# A nanobody against a bacterial Aha1-like domain

The target is a bacterial protein containing a domain like the C-terminal domain of the activator of Hsp90 ATPase homologues 1 and 2. Its site combines a helical stretch with neighbouring loops and strands.

Target sequence: MTASTQHELVLVREFDAPREKIYKAWTDPDLMKQWFVPRPWGVAEATLDVRAGGSSVIVMQDPEGNQYPNRGVYLEIVKNEKIVFTDAYTSAWEPAEKPFFTGVILLEDLGNGRTKYTAKALHWRAEDKETHEKMGFHEGWGKAADQLAELLAKM

Starting binder, a nanobody of 119 residues: QVQLVESGGGLVQPGGSLRLSCAASGRPHALLLDNWVRQPPGKGLEWVSGISYDSSKITYADSVEGRFTIIRDNDKKMVYLQMTSLKTEDTAVYYCARTLFGYGKILYEGQGTQVTVSS

In silico complex, binder last:
């Protein structure tokens, strides 16, 4: 038994785009680079092995060119519906020293080319959830979602 | 590349004070938070405090609010943690860490500095 909803942060949006476009924006490295981090930061490289057990590496880059690799693995992939990933592992079956969260992306068809987008950050402890919220989860993930909406309008 | 180097740790009695320093090689950016995190013996990381690039947003964990003060000096590329009214529960390795505002993921951390509060 888990009461996983007790330690989660949630962002919900409705996008004027079908699930397929949102899923592609999350899973295509070239598209992910266009929205994933708030400007003027960017993504220098993304390597995404989109399958359960596949690794992901997203290299964030600041305006001075310093690079910050983020490594994780996918836990569950349901095409056009669900993406679950975690930073608890840095590569296949190597535990991370300092895991922070597990992410869940849910895409629900609302009809008429519109999608309900739910992004969750799941934490093992209440303290970690509070830390993530105080570090600006709602503002930062909201900014990324705004950038995602801009990208979707151009696709 | 950005490096973070902590210093200022030591042994101190309960009720005492200590000032930790974090030297950072990179320039601060509008979306970057500088943080202090700590790891008590046998426990996971605990976030302590964060400060924005211009010091306009400062946050503290409930357990240290009123006792700890985070300070930023961009000219010297330093972030400080002024600790007062120290308790044995504050014993930990303290790390400075950078996070992208809103993402929560630690982008860098240093090697840490040990703070021990005991009689």
């Amino acid at each position: 038994m888990t009461a996983s909803t007790q330690h989660e942060l949630v962002l919900v949006r409705e996008f004027d785009a079908p699930r397929e476009k949102i899923y592609k924006a999350w899973t295509d490295p070239d598209l992910m680079k266009q929205w994933f981090v708030p400007r003027p930061w960017g993504v220098a490289e993304a390597t995404l092995d989109v399958r359960a057990g596949g690794s992901s590496v997203i290299v964030m880059q600041d305006p001075e060119g310093n690079q910050y690799p983020n490594r994780g693995v996918y836990l569950e992939i349901v095409k056009n519906e669900k993406i679950v990933f975690t930073d608890a592992y840095t590569s296949a079956w190597e535990p991370a020293e300092k895991p922070f969260f597990t992410g869940v992306i849910l895409l629900e068809d609302l009809g008429n080319g519109r999608t309900k987008y739910t992004a969750k950050a799941l934490h093992w402890r209440a303290e970690d959830k509070e830390t993530h919220e105080k570090m600006g989860f709602h503002e930062g993930w909201g900014k990324a979602a705004d950038q995602l909406a801009e990208l979707l309008a151009k696709m | 590349q950005v490096q973070l180097v902590e210093s200022g740790g030591g042994l101190v009695q309960p009720g005492g004070s200590l000032r930790l320093s974090c030297a950072a090689s990179g320039r601060p950016h509008a979306l970057l938070l500088d943080n202090w995190v700590r790891q008590p013996p046998g426990k996971g990381l605990e976030w302590v405090s964060g400060i924005s690039y211009d010091s306009s947003k400062i946050t503290y964990a409930d357990s240290v609010e009123g006792r700890f003060t985070i300070i930023r000096d961009n000219d010297k590329k330093m972030v400080y943690l002024q600790m007062t009214s120290l308790k044995t529960e504050d014993t930990a390795v303290y790390y400075c860490a950078r996070t992208l505002f809103g993402y929560g993921k630690i982008l860098y951390e240093g090697q840490g500095t040990q703070v021990t509060v005991s009689s």

All structures and binding outcomes here were computed, and none was measured experimentally. Numbering is sequential along each chain and follows no antibody scheme. Each variant was made from, and compared with, the best design so far, called the parent sequence.

## Around the target's Trp41 loop and Met135 helix

The first variant was p.His29Asp/p.Lys57Tyr. Binder His29 had rested against target Pro63 and Glu64, while Lys57 only grazed target Lys134 and Glu139. In the model, the pair appeared to leave the nanobody better at binding, and both swaps were carried forward.

Asp29 hydrogen-bonded to target Trp41, and Tyr57 lay against target Lys134 and Glu139. Binder Tyr57 and Thr59 both bonded to the Lys134 backbone, although binder backbone bonds to target Arg125 and His132 were lost. The new interactions probably outweighed these losses, but neither swap could be credited alone.

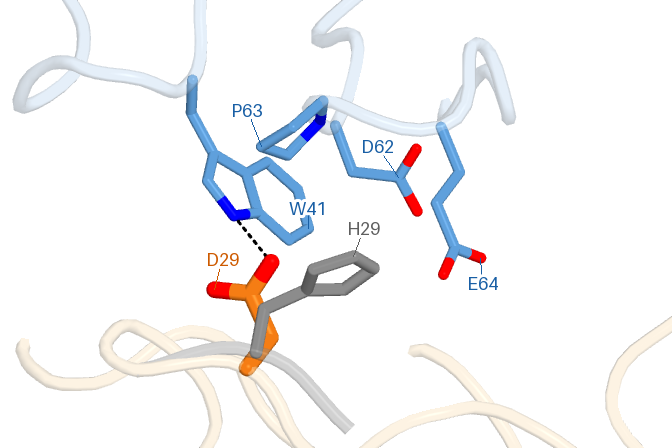
The p.His29Asp swap near target Trp41, Pro63 and Glu64, with the old side chain gray, the new one orange and target residues blue. Only one of the repeated predictions is pictured each time, with dashes for its possible hydrogen bonds; only those that persist from model to model count as bonds in the text.

Next, p.Phe101Ile replaced a binder ring that lay on target Met135 and Gly136. The predicted consequence for complex formation was a gain, and Ile101 joined the parent sequence. It touched target Gly136 and Glu139, while binder Leu31 reached target Lys143 and binder Tyr57 bonded to the Gly136 backbone. A smaller hydrophobic side chain may have let its neighbours settle closer.

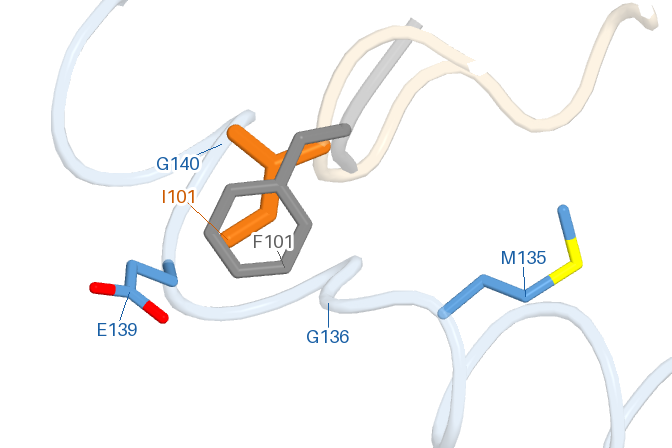
The p.Phe101Ile swap beside target Met135, Gly136 and Glu139.

The p.Ser52Asn swap changed a binder residue with no persistent target contact. It was computed to improve on the parent sequence and was kept. Asn52 made no lasting contact either, and binder Tyr57 lost its hold on target Gly136, so the contacts did not explain the gain.

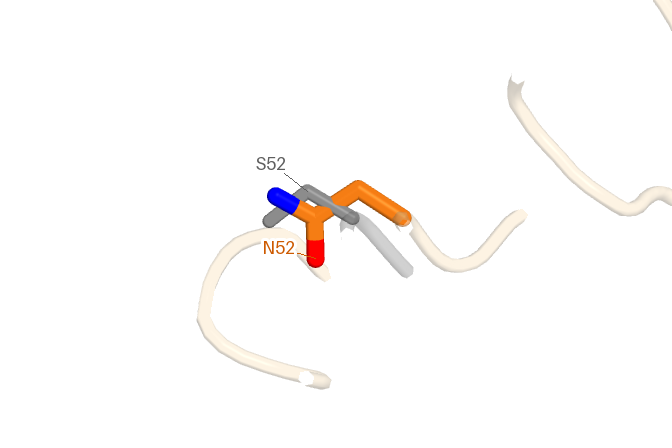
The p.Ser52Asn swap, with no target residue near enough to draw.

With p.Asn35Ser, the change fell on a binder residue that just brushed target Met135. The modelled nanobody appeared far worse at binding, and Asn35 stayed. Ser35 made the same marginal contact, leaving the loss unexplained at the interface. Asparagine might have supported the nanobody's own loop structure.

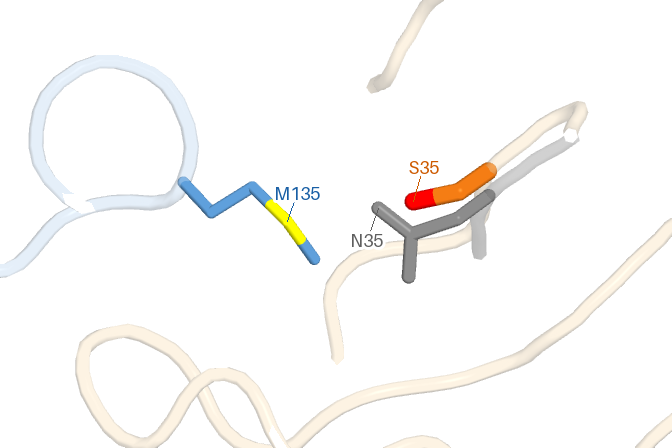
The p.Asn35Ser swap next to target Met135.

## The nanobody's CDR3 loop

In the third complementarity-determining region (CDR3), p.Gly102Leu replaced a glycine whose backbone hydrogen-bonded to target His132, Trp141 and the Met135 backbone. The predicted effect on complex formation was a large loss. Leu102 touched target Pro38, Gly140 and Trp141, but kept only the bond to Trp141, and binder Ile101 left target Gly136 and Glu139. The added side chain probably kept the backbone from approaching its partners.

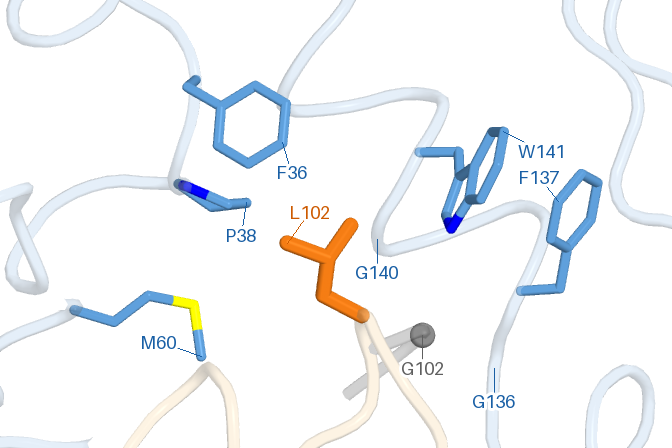
The p.Gly102Leu swap among target Pro38, Gly140 and Trp141.

The p.Ile101Phe variant restored the ring where isoleucine had touched target Gly136 and Glu139. The calculation placed it behind the parent sequence. Phe101 touched both residues and target Met135 as well, but binder Leu31 lost target Lys143 and binder Gly102 lost its bond to target Trp141. As in the earlier comparison, the ring seemed to fit at its neighbours' expense.

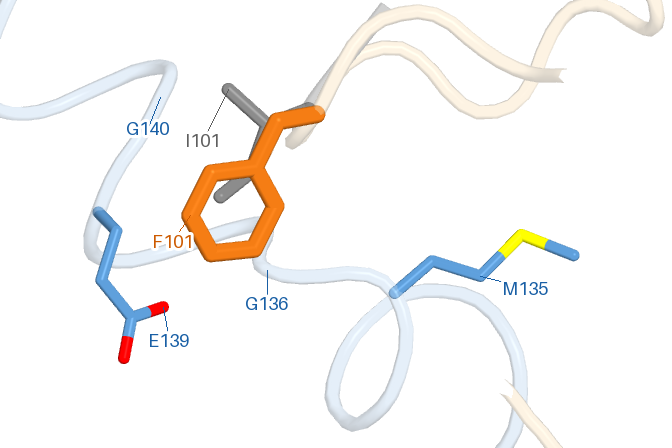
The p.Ile101Phe swap with target Met135, Gly136 and Glu139.

One position along, p.Leu100Ile altered a binder leucine that contacted target Trp41 and Met60. In this model, binding appeared far worse. Ile100 kept Trp41 but missed Met60, and a new backbone bond between binder Gly102 and target Gly136 did not compensate. Branching closer to the backbone probably gave the wrong shape for spanning both hydrophobic partners.

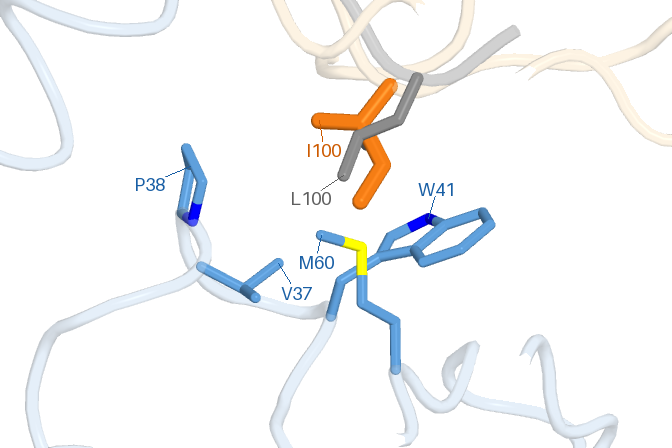
The p.Leu100Ile swap near target Val37, Pro38, Trp41 and Met60.

In p.Ile101Thr/p.Tyr108Trp, the outgoing isoleucine had touched target Gly136 and Glu139, and the tyrosine had both leaned on and hydrogen-bonded to target Tyr68. The computed consequence for the complex was a loss. Thr101 retained only Gly136, and Trp108 found no stable partner. Either the smaller, more polar residue at 101 or the loss of the tyrosine pairing could have been responsible.

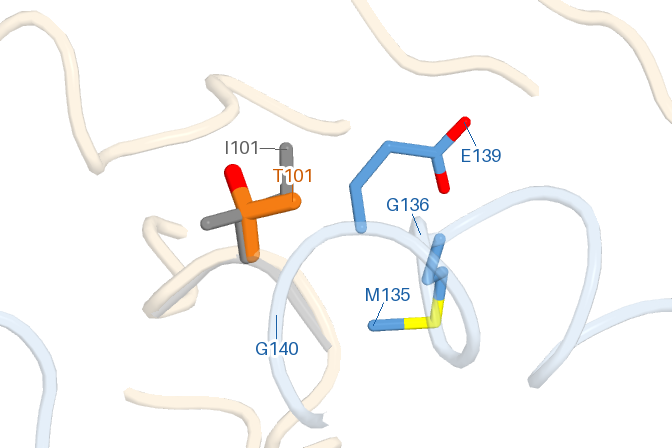
The p.Ile101Thr swap beside target Gly136 and Glu139.

## The surface around target Pro38 and Trp41

The p.Leu31Tyr swap replaced a binder leucine nestled against target Pro38, Trp41 and Lys143. The prediction showed essentially no change from the parent sequence, which kept Leu31. Tyr31 held Pro38 and Lys143, but binder residues 31, 32 and 107 all lost Trp41, and Leu100 lost target Met60. New contacts, including a bond from binder Tyr57 to the target Gly136 backbone, may have balanced this.

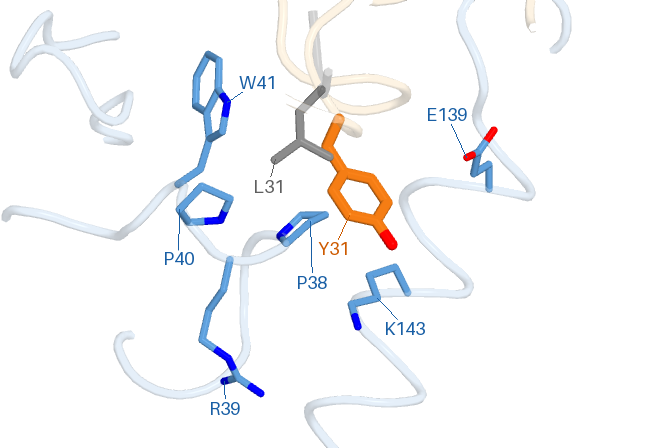
The p.Leu31Tyr swap near target Pro38, Trp41 and Lys143.

The p.Gly102Ile/p.Leu107Phe variant changed both the glycine bonded to target His132, Met135 and Trp141 and a leucine bridging target Trp41 and Tyr68. Together, the swaps appeared to leave the modelled nanobody far worse at binding.

The binder shifted on the target. Ile102 touched target Pro38 and Gly140 but kept only the Trp141 bond, while Phe107 retained only Tyr68. The resemblance to p.Gly102Leu suggested crowding at 102, although this variant could not separate the two swaps.

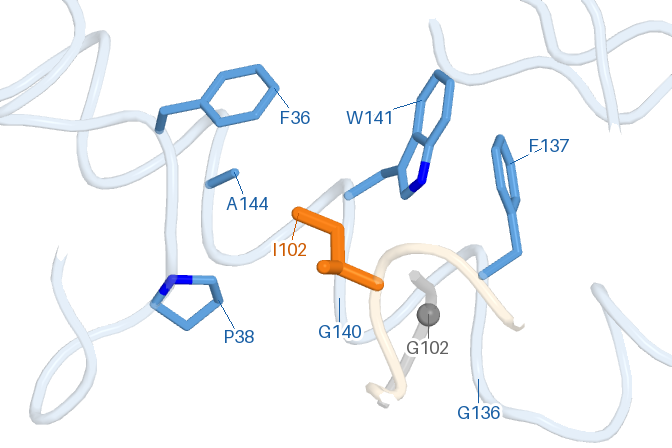
The p.Gly102Ile swap among target Pro38, Gly140 and Trp141.

With p.Leu31Phe, another ring replaced the leucine touching target Pro38, Trp41 and Lys143. It made no appreciable difference to predicted complex formation and was not adopted. Like tyrosine, Phe31 kept Pro38 and Lys143, with the same losses at target Trp41 and Met60. Binder Arg27 and Tyr57 gained hydrogen bonds to target Glu64 and Gly136, respectively. Either ring seemed to trade contacts evenly, so the hydroxyl probably mattered little.

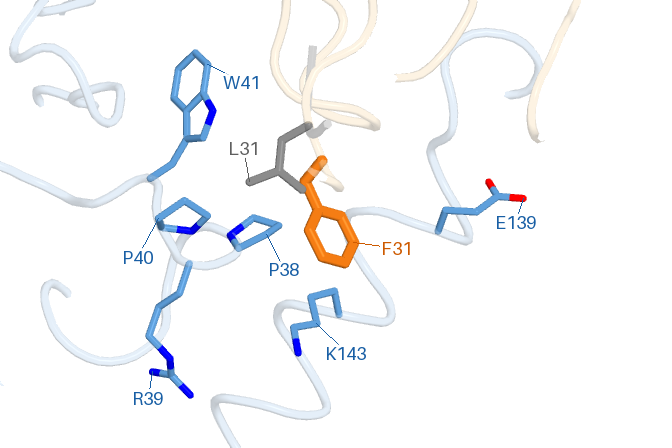
The p.Leu31Phe swap beside target Pro38, Trp41 and Lys143.

The p.Leu100Ile/p.Leu107Met variant changed two leucines that shared target Trp41, with Leu100 also reaching target Met60 and Leu107 target Tyr68. The computed result was a regression from the parent sequence. Ile100 kept only Trp41, Met107 kept only Tyr68, and binder Tyr103 lost target Val37. The loss was milder than with p.Leu100Ile alone, suggesting that methionine offset some of the cost, though the contacts did not show how.

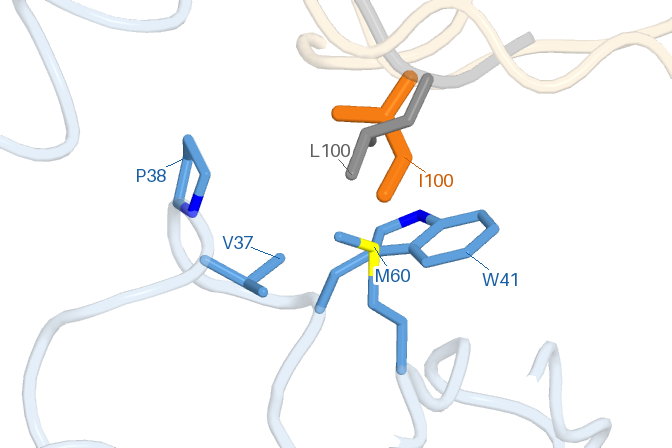
The p.Leu100Ile swap with target Val37, Pro38, Trp41 and Met60.

## The tip of CDR3

The p.Gly104Asp swap added a carboxylate where the binder had only skimmed target Phe100 and Met135. In the model, this appeared to weaken binding. Asp104 made closer contact with Phe100 but sat near target Asp87. Repulsion between the two acids was a likely cause, perhaps along with the loss of glycine's backbone freedom.

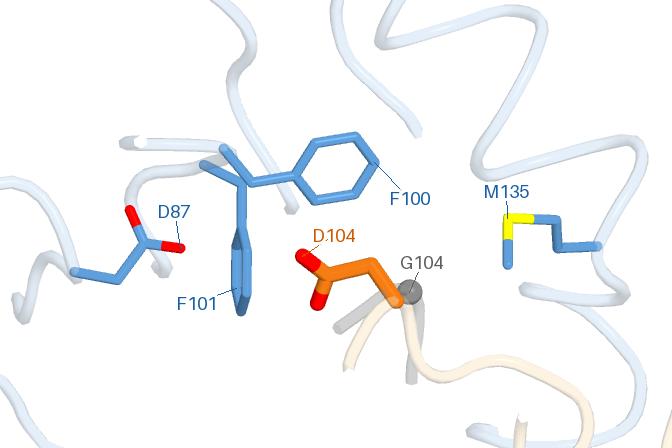
The p.Gly104Asp swap near target Asp87, Phe100 and Met135.

Next door, p.Tyr103Ile removed a binder tyrosine that hydrogen-bonded to the backbone of target Phe36 and lay against target Val37, Pro38 and Gly140. Complex formation was predicted to suffer a large loss. Ile103 made none of those contacts and only grazed target Phe100 and His132. It was probably too short for the pocket, and it had no hydroxyl to offer.

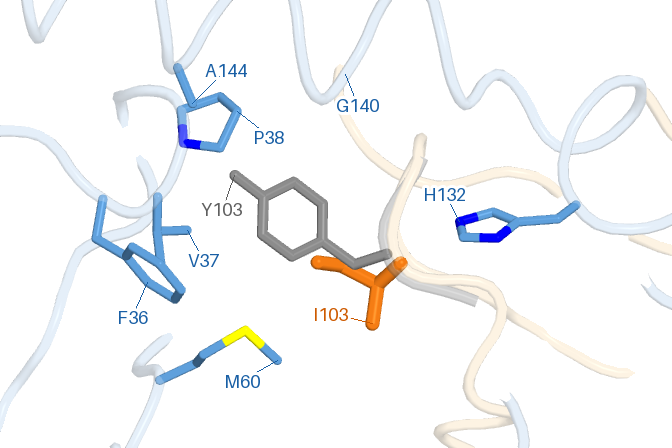
The p.Tyr103Ile swap among target Phe36, Val37, Pro38, His132 and Gly140.

The p.Tyr103Leu variant replaced the same tyrosine, seated between the target's Phe36 to Pro38 loop and Gly140. The calculation made it a step back from the parent sequence. Leu103 lost the tyrosine's contacts but reached target Met60. That hydrophobic contact may explain why leucine cost less than isoleucine.

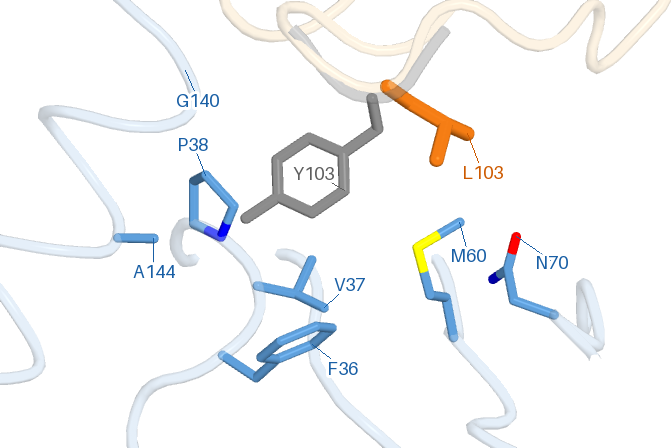
The p.Tyr103Leu swap near target Phe36, Val37, Pro38 and Met60.

In p.Tyr103Pro, proline took the place of the ring that engaged target Phe36, Val37, Pro38 and Gly140. The modelled nanobody appeared far worse at binding. Pro103 made only glancing contact with target Phe100, Phe101, His132 and Trp141, and binder Thr59 lost its bond to the target Lys134 backbone. Proline probably left the pocket unfilled and may also have constrained the loop.

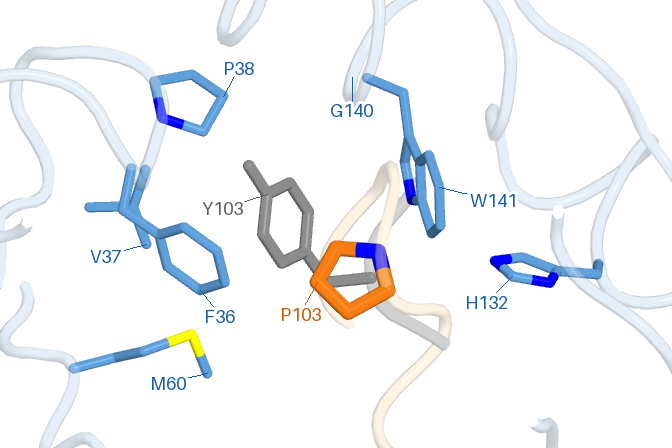
The p.Tyr103Pro swap beside target Phe36, Pro38, His132 and Trp141.

## The whole interface

The best design carried p.His29Asp/p.Ser52Asn/p.Lys57Tyr/p.Phe101Ile. It was predicted to bind far better than the starting nanobody, and its interface was modelled with confidence.

Final sequence: QVQLVESGGGLVQPGGSLRLSCAASGRPDALLLDNWVRQPPGKGLEWVSGINYDSSYITYADSVEGRFTIIRDNDKKMVYLQMTSLKTEDTAVYYCARTLIGYGKILYEGQGTQVTVSS

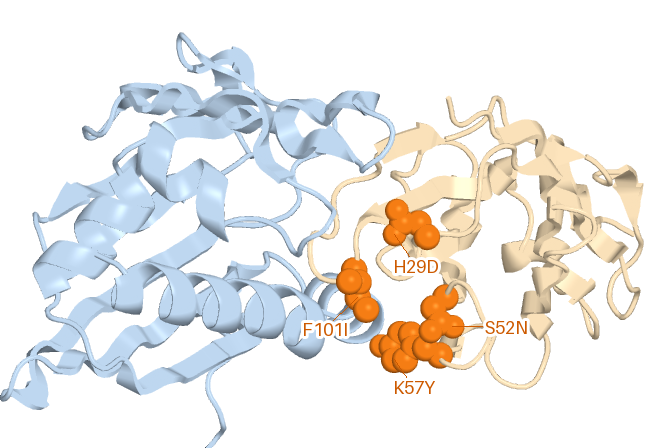
The final complex, with the target pale blue, the binder pale orange and the side chains that differ from the start shown as orange spheres.

The predictions favored a closely fitted CDR3. This meant leucine at binder position 100 to span target Trp41 and Met60, and a compact hydrophobic isoleucine at 101 against target Gly136 and Glu139. Glycine at 102 allowed backbone bonds to target His132, Met135 and Trp141, and tyrosine at 103 supplied both a ring and a hydrogen bond to the target's Phe36 loop. Binder Leu107 and Tyr108 covered target Tyr68, although they were changed only in combination with other swaps.

Outside that loop, the models favored the pairing of binder Asp29 and Tyr57, hydrogen-bonded to target Trp41 and the Lys134 backbone, respectively. They also preferred asparagine at binder positions 35 and 52, for reasons the contacts did not reveal. Binder Leu33, Trp47 and Thr99 lay against target Met135 but were never varied, while position 31 accepted leucine, phenylalanine or tyrosine about equally.

The predictions argued against bulk at binder position 102, isoleucine at 100, phenylalanine at 101, aliphatic residues at 103, serine at 35, and an acid at 104 beside target Asp87.